The target is the bacterial HTH-type transcriptional regulator DdrOC.

Target sequence: MESLAQRFGRVVRDMRVERGLSQVDFGERCGFYQTYLSRIENGRANPSLNAVEVIANALGVTVYQLFDRVRDS

Starting nanobody, numbered sequentially along the chain: QLQLVETGGGLVKPGGSLRLSCVVSGFYVSLMSLAWVRQAPGKELEWVSSIDAPEGDIYYEDSVKGRFTISTDNAKNTLYLQMSSLKPEDTAVYYCARLSYRGDEYSYWGQGTQVTVSS

Predicted complex (target, then binder):
Amino acid sequence: MESLAQRFGRVVRDMRVERGLSQVDFGERCGFYQTYLSRIENGRANPSLNAVEVIANALGVTVYQLFDRVRDS
Amino acid sequence: QLQLVETGGGLVKPGGSLRLSCVVSGFYVSLMSLAWVRQAPGKELEWVSSIDAPEGDIYYEDSVKGRFTISTDNAKNTLYLQMSSLKPEDTAVYYCARLSYRGDEYSYWGQGTQVTVSS
Repeated sequence: MESLAQRFGRVVRDMRVERGLSQVDFGERCGFYQTYLSRIENGRANPSLNAVEVIANALGVTVYQLFDRVRDS
Repeated sequence: QLQLVETGGGLVKPGGSLRLSCVVSGFYVSLMSLAWVRQAPGKELEWVSSIDAPEGDIYYEDSVKGRFTISTDNAKNTLYLQMSSLKPEDTAVYYCARLSYRGDEYSYWGQGTQVTVSS
């Protein structure tokens, strides 16, 4: 079964790709250190609430809209 | 936008201590790779210490190990450098810098704070 971290990561990747952003460009936009975004997208990280907020802002959505997408995924 | 502002520099006698602060706005220190970099008069930039959040790996240049301590306060979104056993050769402008996501350059710099260690 896919974990919440895996579902979240997949949704983040899909939304990033929809916006035409590379991992490098999106990671810079978030202010993340190297590889962290890749680990999130692959479900290998358990991001903090602050990391989730940063991701949502960088995607141009609210945290609630982001998790609506996760719920429907 | 990312801003880095250093404070805490000053004049101190050899053997003394100072704590440098770098207040960060625009991003969370808990999610960044941050470094202290210094430049002594007439010298090239020299990396001093760095911290990679969130995994928290900490690194020091050999000449400062055991004397300097890097840390963060997430509630104040601030990076610190606690310096002790200061020597005249520690005299420099100290900068707070953010390591880029690719990890190959410092993408943002503070204005620097002067540390002078002198009798």

Binding has not been measured, and all structures and outcomes described here are computed predictions.

The Ser33Tyr variant is predicted to leave the binder far better able to bind the target. In CDR1, the binder's Ser33 only grazes target Tyr33. The new tyrosine packs against that residue, and binder Leu99 now does too. The larger aromatic side chain probably covers a ring surface that serine can hardly reach. This variant becomes the running best.

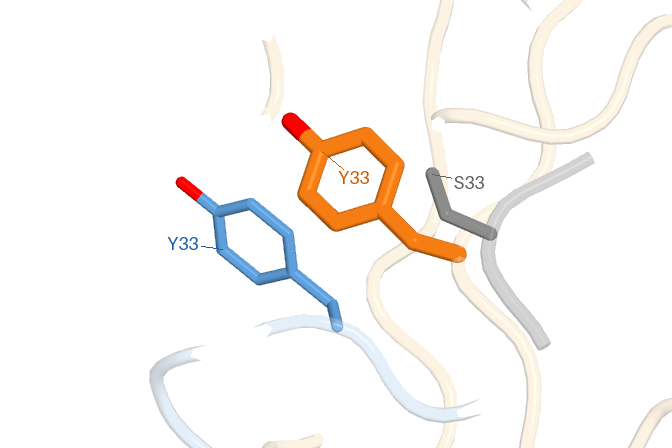
Ser33Tyr is shown with the old side chain in gray, the new one in orange and target Tyr33 in blue. Dashes in these pictures mark polar contacts in a single prediction; the text follows the consensus of the predictions, so the two can differ.

When Glu55Ser/Arg102Phe is applied, contact with the target is expected to weaken. In CDR2, serine gives up the salt bridge from binder Glu55 to target Arg39. In CDR3, Phe102 rests against target Val24 and Gln34 but lacks the arginine's backbone hydrogen bond to Gln34. Binder Leu99 and Tyr101 also lose packing. The missing polar bonds may explain the decline, although the two substitutions cannot be separated, and neither is kept.

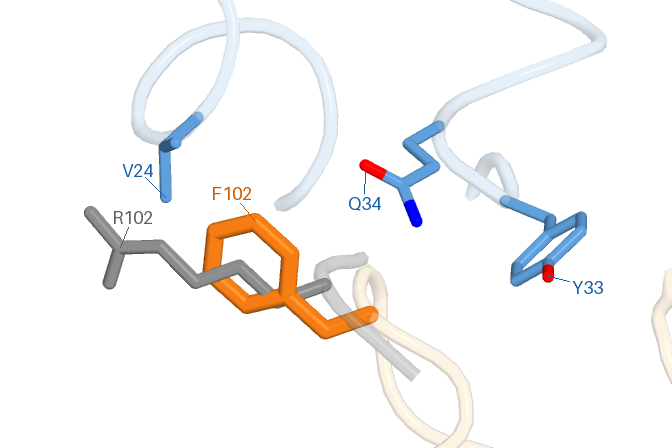
Arg102Phe is shown beside target Val24, Tyr33 and Gln34.

Per the model, Tyr33Glu/Tyr101Phe probably impairs recognition of the target severely. No reliable pose emerges, so the new contacts are unknown. In the running best, binder Tyr33 meets target Tyr33, while Tyr101 in CDR3 lies against target Gln23, Val24, Gly27, Glu28, Tyr33, Gln34 and Leu37. Exchanging a packed ring for a carboxylate is the more drastic change and the likelier cause, but that is an inference. The running best stands.

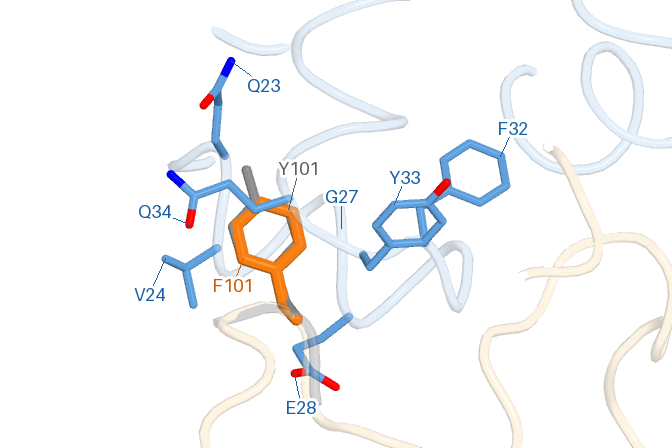
Tyr101Phe is shown among target residues including Val24, Gly27, Glu28 and Gln34.

When Pro54Val/Arg102Asn is introduced, the modelled complex is weaker. Valine preserves the packing of the CDR2 proline on target Tyr36. Binder Asn102 still touches target Val24 but loses the backbone hydrogen bond to target Gln34, and binder Glu55 stops packing against target Arg39. New contacts from binder Phe27, Arg98 and Tyr101 apparently do not compensate, and the pair is dropped.

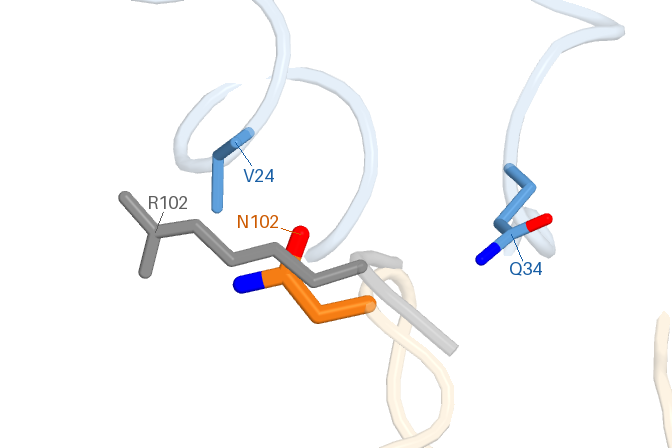
Arg102Asn, from the Pro54Val/Arg102Asn variant, is shown with target Val24 and Gln34.

With Pro54Ile/Arg102Asn, the binder appears in the prediction to bind much less tightly than the running best. It cannot be placed on the target with confidence and is not retained. Only isoleucine in place of valine distinguishes it from the preceding variant, which suggests that binder position 54, next to target Tyr36, has little room for extra bulk, at least alongside Asn102.

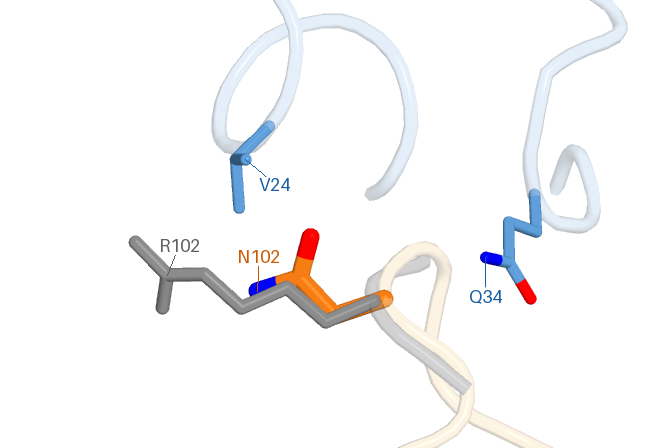
Arg102Asn, from the Pro54Ile/Arg102Asn variant, is shown with target Val24 and Gln34.

The Tyr101Leu variant is computed to associate with the target far less readily than the running best. Leucine keeps the backbone-to-backbone hydrogen bond with target Gln34 and settles against target Glu28, Gly31, Phe32 and Tyr33. It no longer reaches the target's helical residues Gln23, Val24, Gly27 and Leu37, and its backbone bond to Glu28 disappears. Binder Arg98, Leu99 and Arg102 lose contacts as well. A broad, flat ring seems necessary to span this surface, so Tyr101 stays.

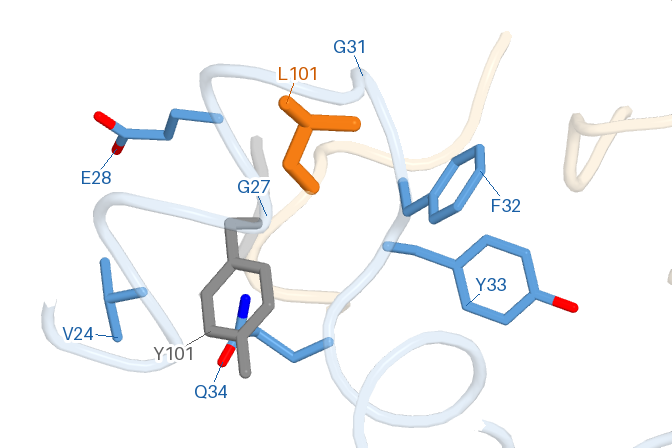
Tyr101Leu is shown among target residues including Val24, Glu28, Phe32 and Gln34.

The Leu31Ser variant is predicted to leave the binder much less able to bind the target. Leu31 in CDR1 sits on a hydrophobic patch formed by target Phe32 and Ala51. Serine touches target Phe32 and Tyr36 but leaves Ala51, and the hydrogen bond from binder Tyr28 to target Glu53 is lost. A small polar residue probably fills the patch poorly, despite new CDR2 contacts with target Tyr33. The substitution is discarded.

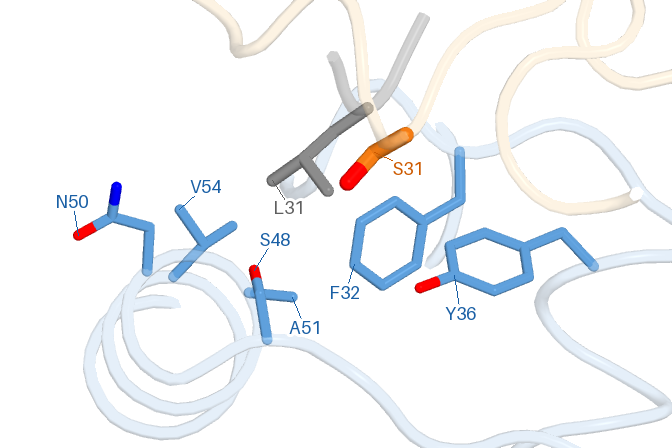
Leu31Ser is shown near target residues including Phe32, Tyr36 and Ala51.

When Leu31Lys is applied, predicted contact with the target weakens sharply. The model finds no dependable pose from which to read contacts. Lysine is long enough to replace leucine but would bring a charge to the same nonpolar patch. Together with the serine result, this points to a need for a hydrophobic side chain, and the binder keeps Leu31.

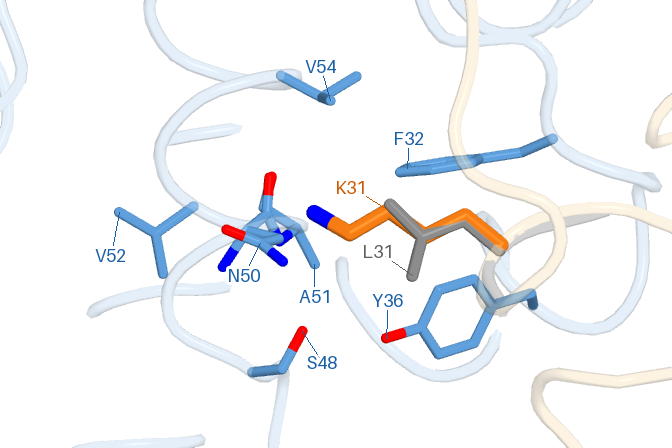
Leu31Lys is laid onto the earlier design's pose, near target residues including Phe32, Ala51 and Val54.

Per the model, Tyr33Trp/Arg102Lys probably causes a large loss of target recognition. Tryptophan still packs against target Tyr33. Lysine, however, only brushes target Gln34, without the arginine's backbone bond to it or the packing on target Val24. Binder Arg98, Leu99 and Tyr101 also shed contacts, while CDR2 gains some with target Tyr33. Conserving aromaticity and charge is apparently not enough, though either substitution could be responsible. Neither is carried forward.

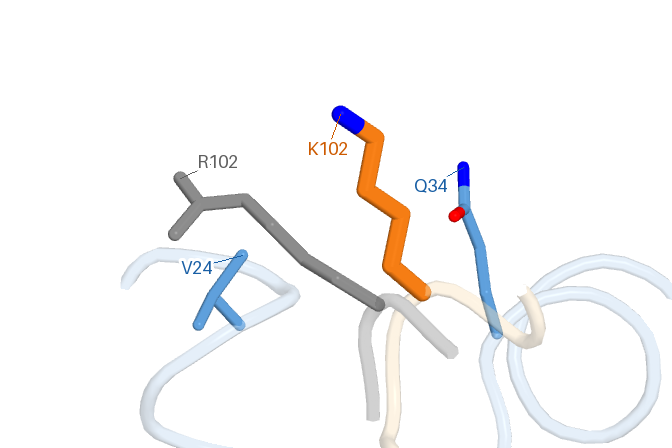
Arg102Lys is shown beside target Val24 and Gln34.

When Leu99His is introduced, the computed complex is tighter. Leu99 in CDR3 packs against target Tyr33, whereas histidine makes no persistent contact with the target. Packing also lapses between binder Arg98 and target Gly31, and between binder Tyr101 and target Glu28. These contacts do not explain the gain, but the variant becomes the running best.

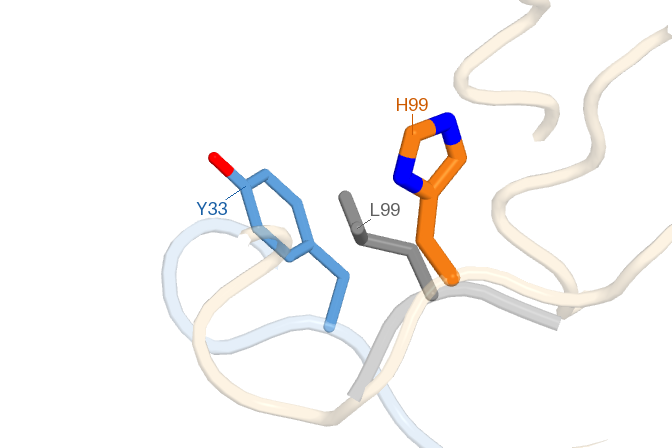
Leu99His is shown beside target Tyr33.

With Met32Leu/His99Leu, the modelled binder appears to hold the target more tightly. In CDR1, Leu32 reaches target Gly31, where methionine had no stable target contact. The restored Leu99 again meets target Tyr33, and binder Arg98 gains a salt bridge with target Glu28 and packing on Gly31. Binder Leu31 picks up target Val54 as binder Phe27 releases it. This new running best differs from the Ser33Tyr variant only by Met32Leu, so that substitution accounts for the net gain over that design, perhaps by seating CDR1 better.

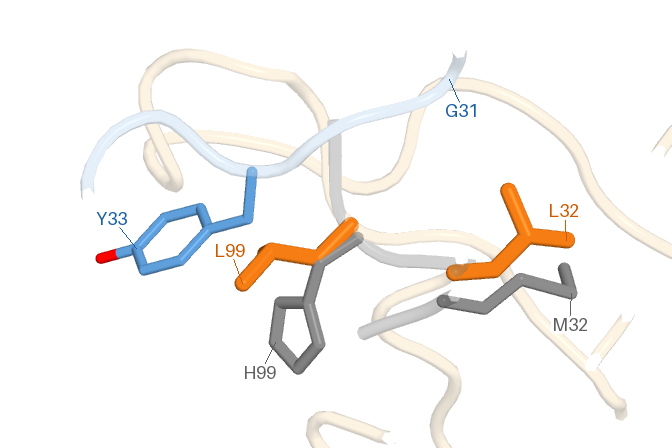
Met32Leu/His99Leu is shown with target Gly31 and Tyr33.

The Tyr28Ile variant is expected to associate with the target far less readily than the running best. Tyr28 in CDR1 lies against target Asn50 and Val54 and hydrogen bonds to target Glu53. Isoleucine retains only the Asn50 contact. Being shorter and lacking a hydroxyl, it presumably cannot serve both the nonpolar and the acidic parts of this helix. The tyrosine is retained.

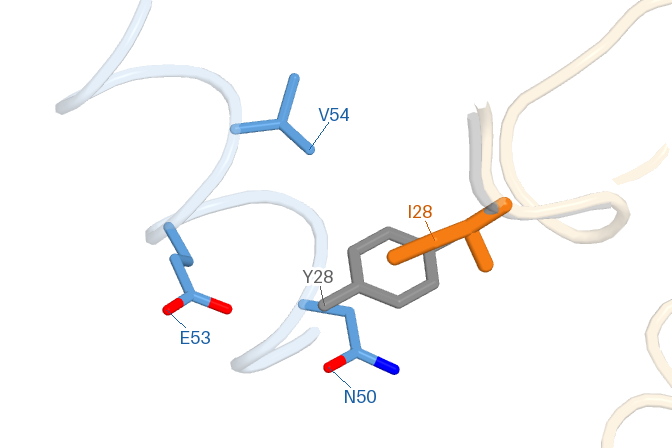
Tyr28Ile is shown beside target Asn50, Glu53 and Val54.

The Glu55Gln/Tyr101Phe variant is predicted to leave the binder better able to bind the target. Glutamine trades the salt bridge with target Arg39 for hydrogen bonds to target Thr35 and Arg39, plus packing on target Tyr36. Binder Phe101 reproduces all the tyrosine's contacts, including the backbone bonds, so the hydroxyl looks dispensable. This also casts further suspicion on Tyr33Glu in the earlier pairing. The contacts suggest that Gln55 supplies the gain, but no variant isolates it. Both substitutions enter the running best.

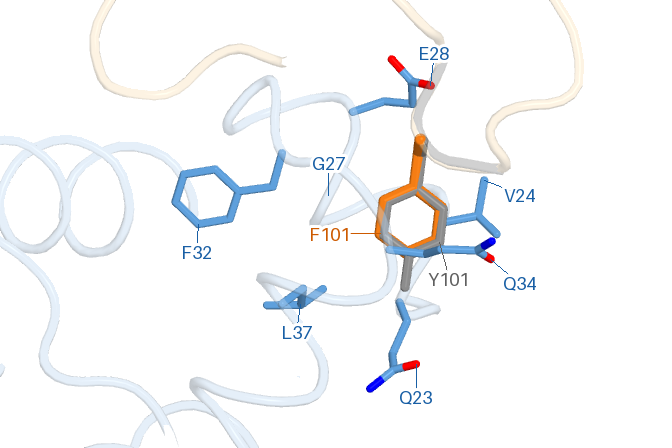
Tyr101Phe is shown among target residues including Gln23, Val24, Glu28, Gln34 and Leu37.

When Tyr28Ile is applied to this updated design, contact with the target should weaken, according to the model. Isoleucine again keeps target Asn50 while losing the packing on target Val54 and the hydrogen bond to target Glu53. The penalty is smaller than before, but tyrosine is preferred in both backgrounds and remains in place.

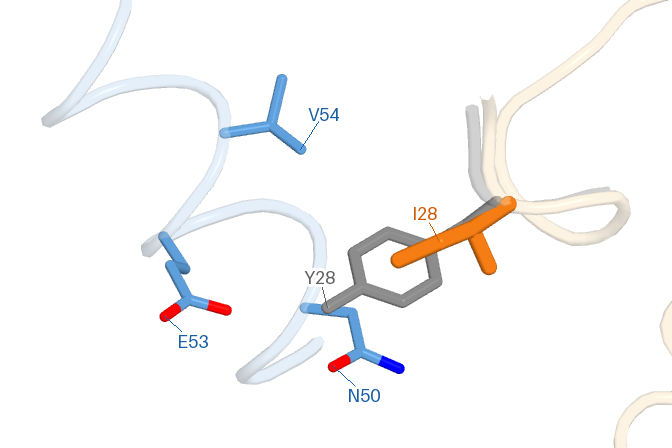
Tyr28Ile is shown in the updated design with target Asn50, Glu53 and Val54.

Per the model, Phe27Thr/Arg98Gly probably impairs recognition of the target greatly. Phe27 in CDR1 covers target Cys30 and Gly31, whereas threonine only skims target Cys30 and Val54. In CDR3, glycine removes the salt bridge to target Glu28 and the packing on Gly31. Binder Leu32 also leaves Gly31, and binder Gln55 loses target Thr35 and Tyr36. Both uncovering the target loop and removing the charge pair could contribute, in unknown shares. The running best is unchanged.

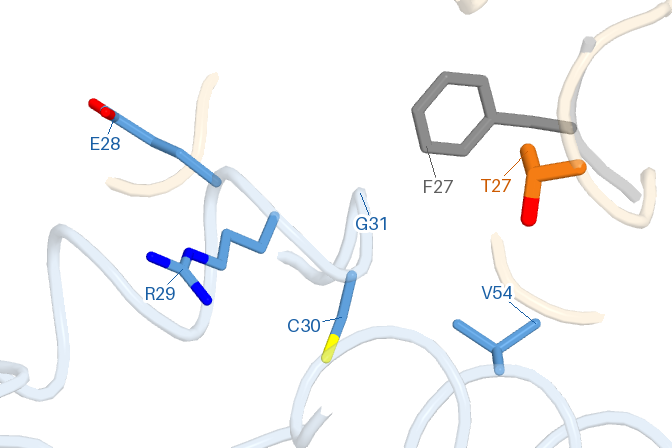
Phe27Thr is shown near target residues including Cys30, Gly31 and Val54.

When Arg98Thr/Phe101Leu is introduced, the predicted complex is far weaker, and no trustworthy pose is obtained. Threonine cannot form the arginine's salt bridge with target Glu28, and leucine at binder position 101 has already fared poorly as a replacement for tyrosine. The pair plausibly removes two CDR3 anchors at once and is not adopted.

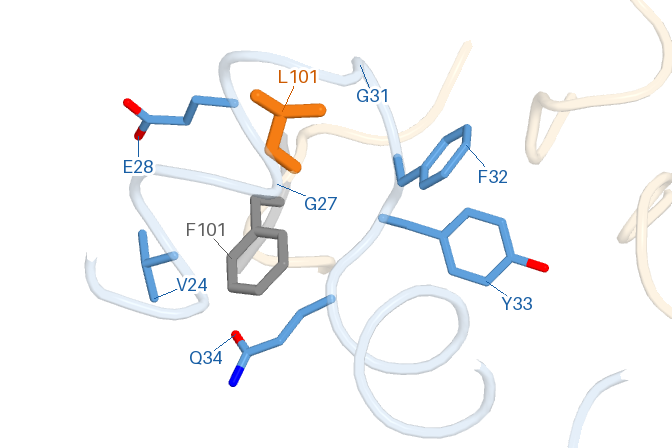
Phe101Leu is shown among target residues including Val24, Gly27, Glu28 and Gln34.

The best design overall carries Met32Leu/Ser33Tyr/Glu55Gln/Tyr101Phe. It is predicted to bind far better than the starting nanobody, and its interface is modelled with confidence.

Final sequence: QLQLVETGGGLVKPGGSLRLSCVVSGFYVSLLYLAWVRQAPGKELEWVSSIDAPQGDIYYEDSVKGRFTISTDNAKNTLYLQMSSLKPEDTAVYYCARLSFRGDEYSYWGQGTQVTVSS

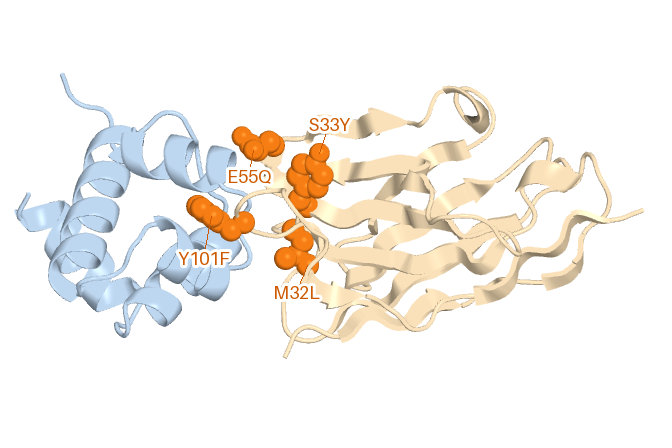
The whole final complex is shown with the target in pale blue, the binder in pale orange and the side chains that differ from the start as orange spheres.

The predictions favor a binder that surrounds the target's Gly31 to Tyr33 loop and extends onto the neighbouring helices. In CDR3, they favor an aromatic ring at position 101, with backbone bonds to target Glu28 and Gln34. Beside it, binder Arg98 pairs with Glu28, Arg102 meets target Val24 and Gln34, and Leu99 adds packing that seems replaceable. In CDR1, they favor Phe27 and Leu32 over target Gly31, a hydrophobic Leu31 against target Phe32, Ala51 and Val54, and tyrosines at positions 28 and 33 to reach target Glu53 and Tyr33, respectively. In CDR2, they favor a compact Pro54 by target Tyr36 and a polar residue at position 55, such as glutamine, long enough to bond with target Arg39.

The predictions disfavor a small polar or charged residue at binder position 31 and aliphatic replacements for the rings at 28 and 101. On the less direct evidence of paired substitutions, they also argue against glutamate or tryptophan at 33, branched bulk at 54, short side chains at 27, 55 and 98, and replacing Arg102.